Interviewer: The target is carbon monoxide dehydrogenase from Ktedonobacterales, possibly just one domain of it.

Target sequence: MEIKGSQKFKAPQLQVFQALLNPAILKESVPGCSSAEYAEVPWATGRHIKLVISLNIPGFPSGAYTVFVKPEEVVEPTHLVLASTPSSALGSINARCAVDLSHDGEQTIINYVTDAQLEGKLASTPEFIIKGAVKSVLDHFFKNLEKHI

Starting minibinder sequence: NNVSKEEALRELFEDQGDAVGDAYSEQKGVDGFKDLKRILREAINSLKELLEEEIEEGEENSAILLIIIFLLQSAKLFFKYLIEREEEEENQ

Computed backbone of the complex, before any changes:
Amino acid sequence: MEIKGSQKFKAPQLQVFQALLNPAILKESVPGCSSAEYAEVPWATGRHIKLVISLNIPGFPSGAYTVFVKPEEVVEPTHLVLASTPSSALGSINARCAVDLSHDGEQTIINYVTDAQLEGKLASTPEFIIKGAVKSVLDHFFKNLEKHI
Amino acid sequence: NNVSKEEALRELFEDQGDAVGDAYSEQKGVDGFKDLKRILREAINSLKELLEEEIEEGEENSAILLIIIFLLQSAKLFFKYLIEREEEEENQ
Repeated sequence: MEIKGSQKFKAPQLQVFQALLNPAILKESVPGCSSAEYAEVPWATGRHIKLVISLNIPGFPSGAYTVFVKPEEVVEPTHLVLASTPSSALGSINARCAVDLSHDGEQTIINYVTDAQLEGKLASTPEFIIKGAVKSVLDHFFKNLEKHI
Repeated sequence: NNVSKEEALRELFEDQGDAVGDAYSEQKGVDGFKDLKRILREAINSLKELLEEEIEEGEENSAILLIIIFLLQSAKLFFKYLIEREEEEENQ
């Protein structure tokens, strides 16, 4: 399934691009993020961004949830992909967010296209529920990003 | 930045009214709401089962568990929105 969006920034294109790869800015931009840092993982080559998401929602396990995101296809300052492939016995998700940057002379423009492929028991979830959740996270991320650059 | 985690999650899903409208069946009106309500109730129940399974069988505080929580919150907010919309129509 595919989720698209756009966000405008007053900041210069290079600054916006670098912010997408800056853990300090990502920590402030990702909803619920309490920690962001580059890390190596044993299952893949290249650096990943390790995000720790802290939740305290009534009725749900509270705690710190670890998410790894890998920058791919990096072409500074115009293009990158942010990819994540978490899995468990219940299933897996292959998420890839392609980010394209341009400048219209006044503002930097991000256009993004996220592709998410779900497998296993999670894949039975109605698509509109998945799209709604992903769109909300992405919209808040890019809006928060704009505030911090 | 001063928004609680619960408030932040609620705000993340505020815009799902448009997604609910887009997921509307080919029929509109009461039958459309009943079908969508049933779909959401079944999804919420299924996600609750998956939540319990991941807690018992999965790695503690895993990314998959986080995703199930977000999907469940999304489904619950859609359901709440649908109920409120239905009540508004009955009161007109």

Designer: Every structure and effect on binding here is a computed estimate, not a measurement.

Interviewer: Is complex formation favoured or disfavoured by changing the binder's N to G at position 61 and I to T at position 67?

Designer: Strongly disfavoured, as predicted, with no reliable binding arrangement. Binder N61, in a loop, rests against target A64 and Y65, and I67, in helix 3, against target I93. Glycine loosens loops and threonine is more polar, so either could matter. The starting design remains the template, our best so far.

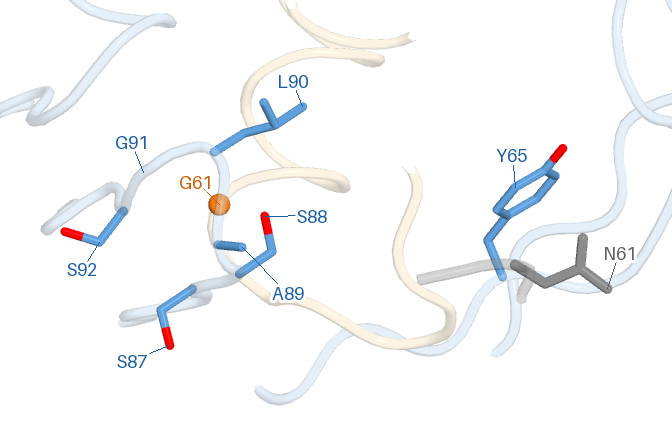
N to G at position 61, overlaid on the earlier pose near target Y65 and S88, with old side chains gray, new ones orange and target residues blue. Throughout, dashed lines are the polar contacts of just the one model drawn; a bond that most other predictions lack is treated as absent in the text.

Interviewer: Does binding improve with L to E at position 51, I to F at 55, N to T at 61 and L to Y at 66?

Designer: No, it is predicted to be far worse, without a credible pose. The template's L51, I55 and L66 meet nonpolar target residues including F60, P61 and L55, respectively. Added charge and bulk may fit poorly there.

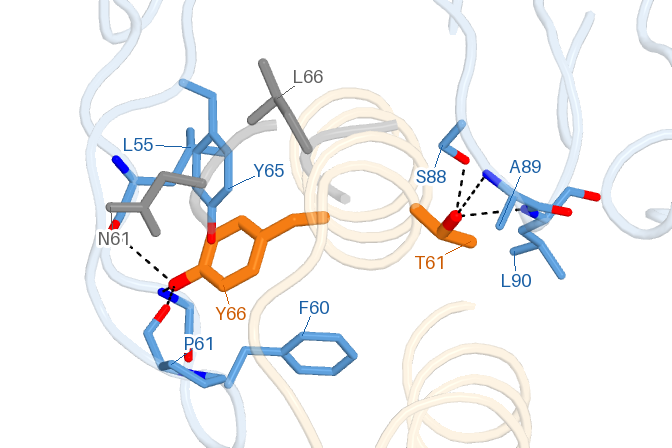
L to Y at position 66 and N to T at 61, near target L55 and Y65.

Interviewer: Do L to F at position 51 and A to M at 75 do anything at all?

Designer: Yes, they greatly weaken predicted binding. Binder F51 adds target P61 to its contact with F60, and M75 still meets target I129. But binder S74 loses its hydrogen bond to that residue's backbone, and I68 leaves target L122. The larger side chains may prop the surfaces apart.

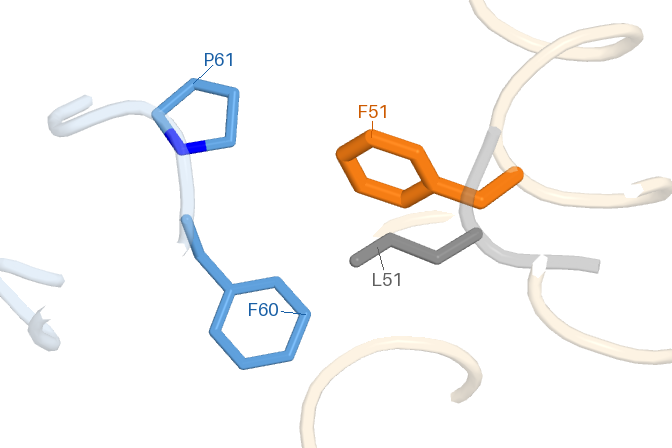
L to F at position 51, beside target F60 and P61.

Interviewer: Is the complex favoured by L to I at position 9 and E to N at 26?

Designer: Neither favoured nor disfavoured, in the prediction. In helix 1, position 9 trades a faint touch on target L55 for packing against G32, while 26 makes no lasting contact either way. The template stays.

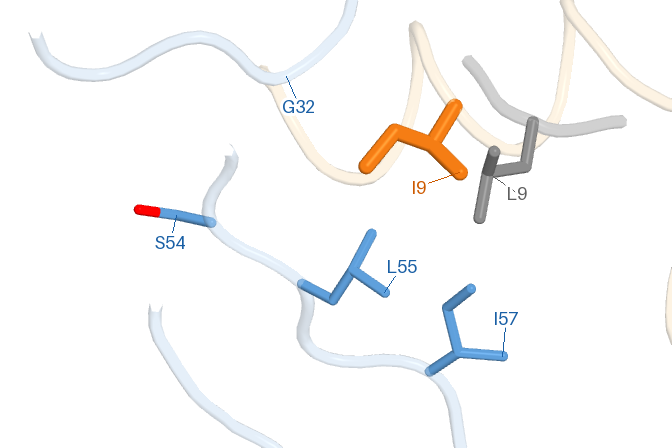
L to I at position 9, near target G32 and L55.

Interviewer: Do K to P at position 5 and Q to M at 16 improve binding?

Designer: Yes, predicted binding improves, and this becomes the template. Binder P5 keeps lysine's contact with target G32, and M16, like glutamine, only grazes the target around A133 and S136. Binder S74 loses its hydrogen bond, but F13 gains target I57, A19 gains G132, and D15 hydrogen-bonds to H140. Proline can suit a helix's start, so helix 1 may seat better.

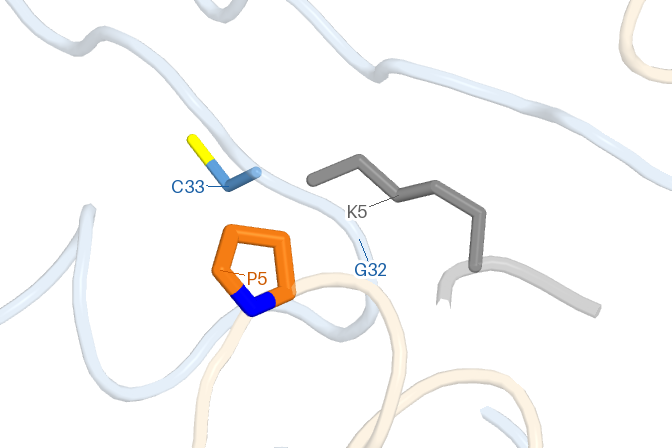
K to P at position 5 near target G32 and C33, with the old binder overlaid on the new pose.

Interviewer: Is there any effect from A to T at position 23 with N to G at 61?

Designer: Yes, modelled binding is much weaker, with no dependable pose. Binder A23 lies against target F128 and K131, where branched threonine might crowd. The template's N61 also makes a backbone hydrogen bond with target T66. This round cannot separate the substitutions.

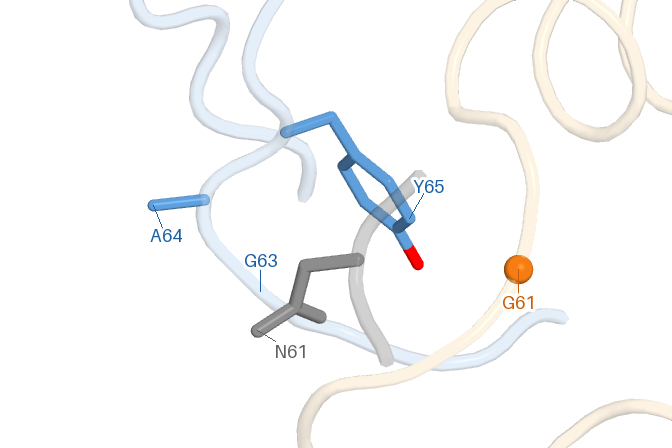
N to G at position 61, overlaid on the earlier pose near target A64 and Y65.

Interviewer: Is association favoured by L to I at position 40, L to F at 47, E to M at 54 and F to I at 78?

Designer: It is heavily disfavoured in the model. Binder I40 keeps target F128 and I129, and F47 sits more fully on T125. However, M54 cannot make glutamate's hydrogen bond to target S88, and I78 loses target F128. Those losses may outweigh the added packing.

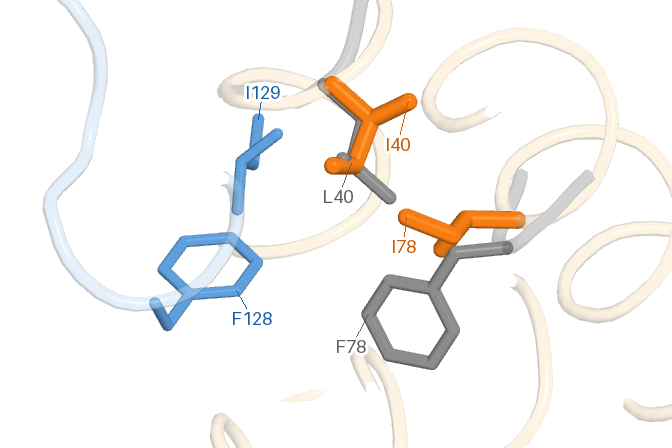
L to I at position 40 and F to I at 78, beside target F128 and I129.

Interviewer: Does binding improve with L to I at position 9, G to A at 17, S to R at 46 and S to A at 74?

Designer: No, the prediction is far worse and yields no trustworthy pose. The template's L9 packs against target P31, G32 and L55, while the other positions touch little or nothing. The contacts don't explain this.

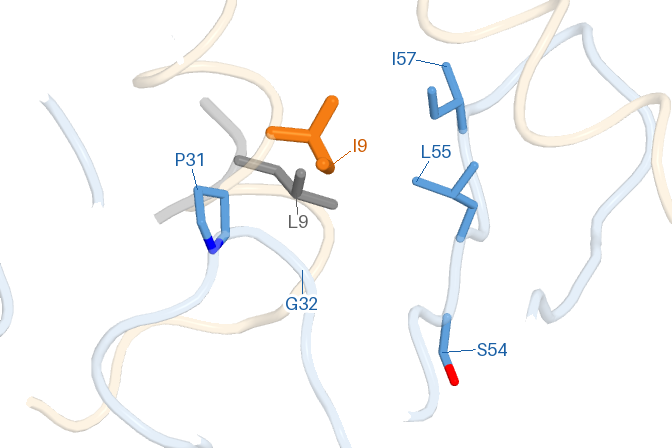
L to I at position 9, near target P31, G32 and L55.

Interviewer: Does E to N at position 6 with L to I at 9 do anything?

Designer: Not really, it is predicted to be neutral. Binder N6 newly brushes target S54 through N56, and I9 keeps leucine's partners while adding target I57. Isoleucine therefore seems an unlikely sole cause of the previous setback. We keep the template.

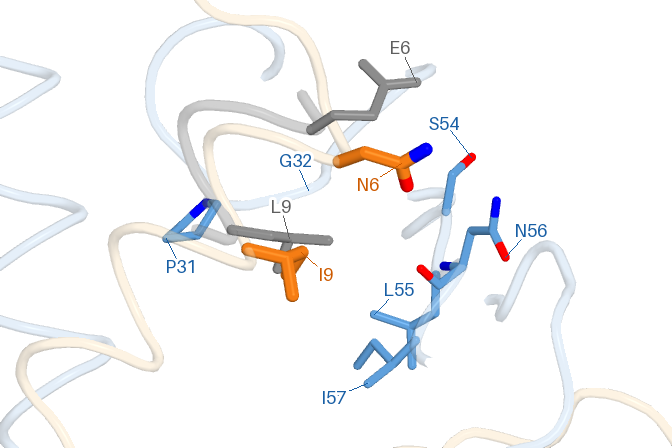
L to I at position 9 and E to N at 6, near target P31, L55 and I57.

Interviewer: Is the complex favoured by L to M at position 12, L to R at 47, E to P at 53 and L to F at 65?

Designer: Strongly disfavoured, by prediction. Binder M12 and F65 keep their partners, and R47 reaches target P61. But P53 forfeits the salt bridge with target K121, and neighbouring E54 loses target S88 and L90. Proline probably distorts helix 2, though it isn't tested alone.

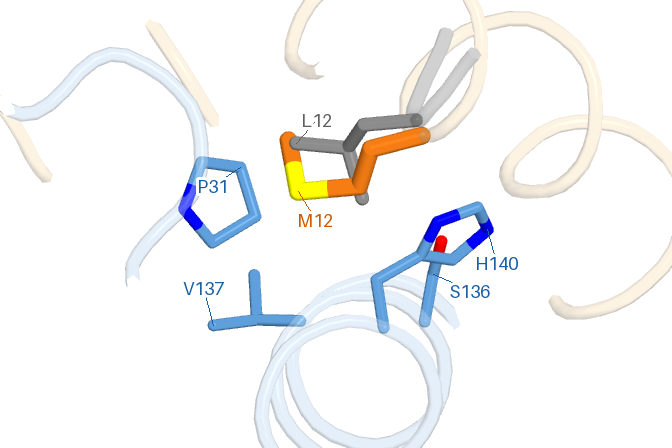
L to M at position 12, among target P31, S136, V137 and H140.

Interviewer: Does binding improve with D to N at position 15, V to E at 20, Q to N at 27 and I to L at 69?

Designer: No, predicted binding worsens and the pose shifts. Binder N15 loses the hydrogen bond to target H140, N27 leaves F128, and L69 leaves L55. Binder E20 only skims target F128, where valine packed against F128, I129 and G132. That nonpolar patch plausibly resists a charge.

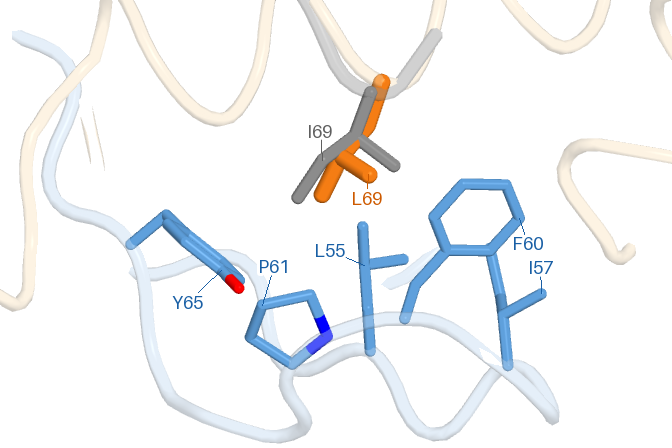
I to L at position 69, near target L55, F60 and Y65.

Interviewer: Does E to N at position 6 with N to G at 61 have any effect?

Designer: Not really; computed binding is about level, so the template stands. Position 6 makes no lasting contact. Binder G61 gives up packing on target A64 and Y65 but keeps the backbone hydrogen bond to T66, which needs no side chain. Suspicion for the earlier glycine rounds shifts toward the threonines at 23 and 67.

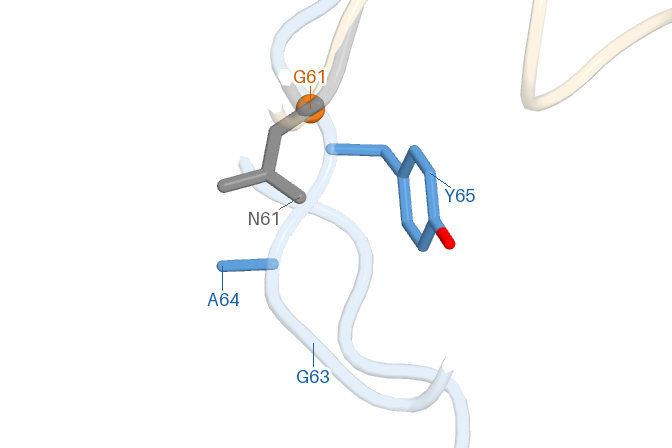
N to G at position 61, near target G63, A64 and Y65.

Interviewer: Is complex formation favoured by A to Q at position 8, E to R at 14, N to G at 61 and F to L at 78?

Designer: Favoured, the model says, giving a new template. Alanine at 8 hardly reached the target, whereas glutamine hydrogen-bonds to the backbone of target E28 and G32 and rests on P31. Binder R14 makes no steady contact, G61 keeps its backbone bond, and L78 loosens from target F128. Glutamine is the likeliest contributor, though it isn't isolated.

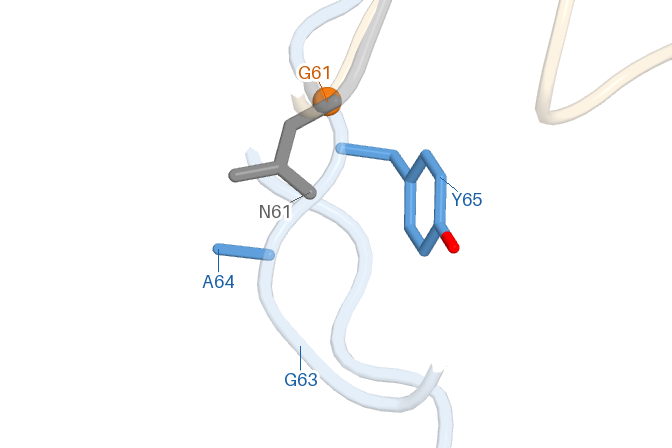
N to G at position 61, beside target G63, A64 and Y65.

Interviewer: Do S to F at position 46 and S to A at 74 improve binding?

Designer: No, they are roughly neutral in the prediction, and we keep the template. Binder F46 covers target S124, which serine only grazed, and position 74 stays marginal. Meanwhile binder I64 loses target I93 and I68 loses L122, perhaps cancelling any gain.

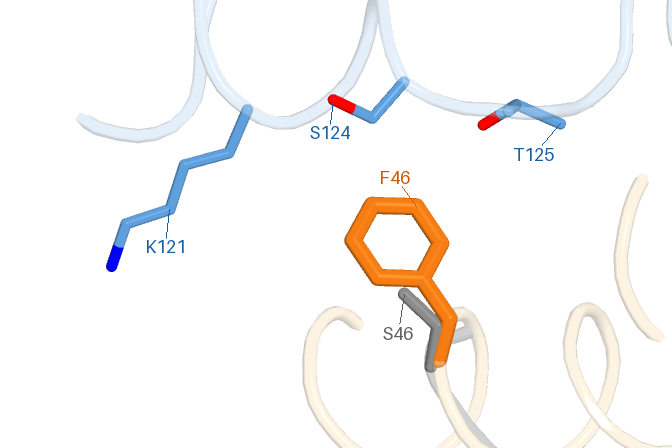
S to F at position 46, near target K121, S124 and T125.

Interviewer: Do P to S at position 5 and Q to M at 27 do anything?

Designer: Yes, they weaken predicted binding. Binder S5 keeps target G32 but loses C33, while M27 adds target E127 to its contact with F128. Proline's rigidity may be missed, although methionine could share the blame.

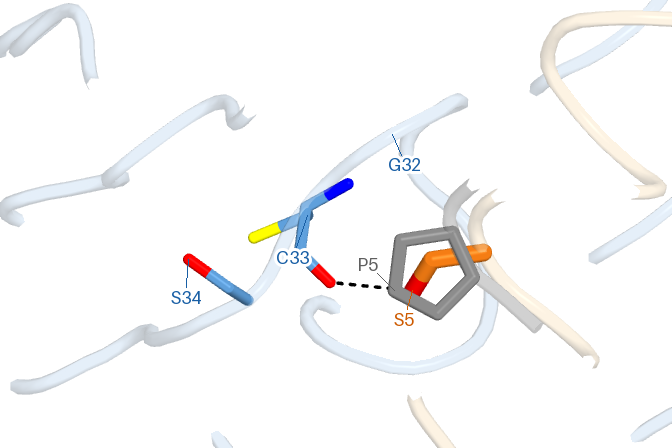
P to S at position 5, near target G32, C33 and S34.

Interviewer: Is the complex favoured by S to N at position 62 and L to R at 78?

Designer: Sharply disfavoured in the prediction, with no convincing pose. The template's S62 only brushes target Y65 and T66, and L78 brushes target F128. Such light contacts explain little, though arginine may be unwelcome beside that aromatic ring.

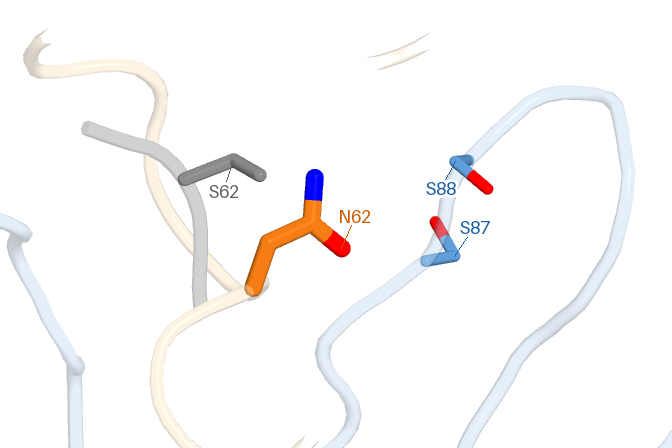
S to N at position 62, near target S87 and S88.

Interviewer: Which design is best overall?

Designer: The one from round 13, carrying P5, Q8, R14, M16, G61 and L78. It is predicted to bind far better than the start, with a confidently modelled interface.

Final sequence: NNVSPEEQLRELFRDMGDAVGDAYSEQKGVDGFKDLKRILREAINSLKELLEEEIEEGEEGSAILLIIIFLLQSAKLLFKYLIEREEEEENQ

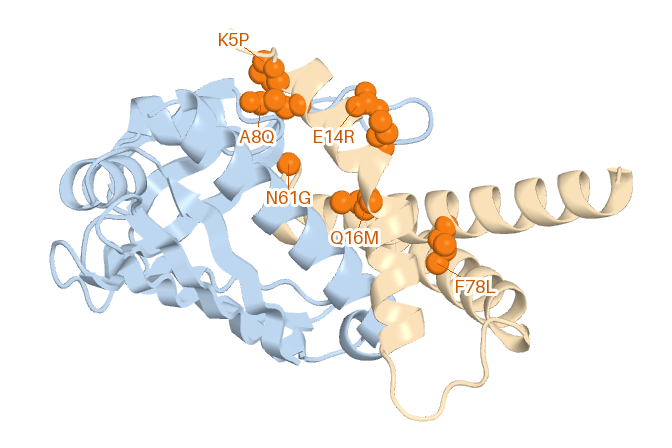
The final complex, target pale blue and binder pale orange, with side chains that differ from the start as orange spheres.

Interviewer: What does this target want from a binder?

Designer: The predictions favour closely fitted nonpolar side chains. Binder V20, A23, L36 and L40 cover target F128; L51, L66, I69 and F70 cover the patch around target L55 and F60; and I64, I67 and I68 meet target I93 and L122. On helix 1, they favour P5, leucine or isoleucine at 9, and L12 near target P31 and G32.

The favoured polar partners are binder Q8 for the target backbone, D15 for target H140, E53 for K121 and E54 for S88. Position 61 can bind through its backbone alone.

The predictions argue against charges on nonpolar patches, proline within helix 2, and extra bulk at 51 and 75. Since substitutions always come in groups, each of these warnings is an inference.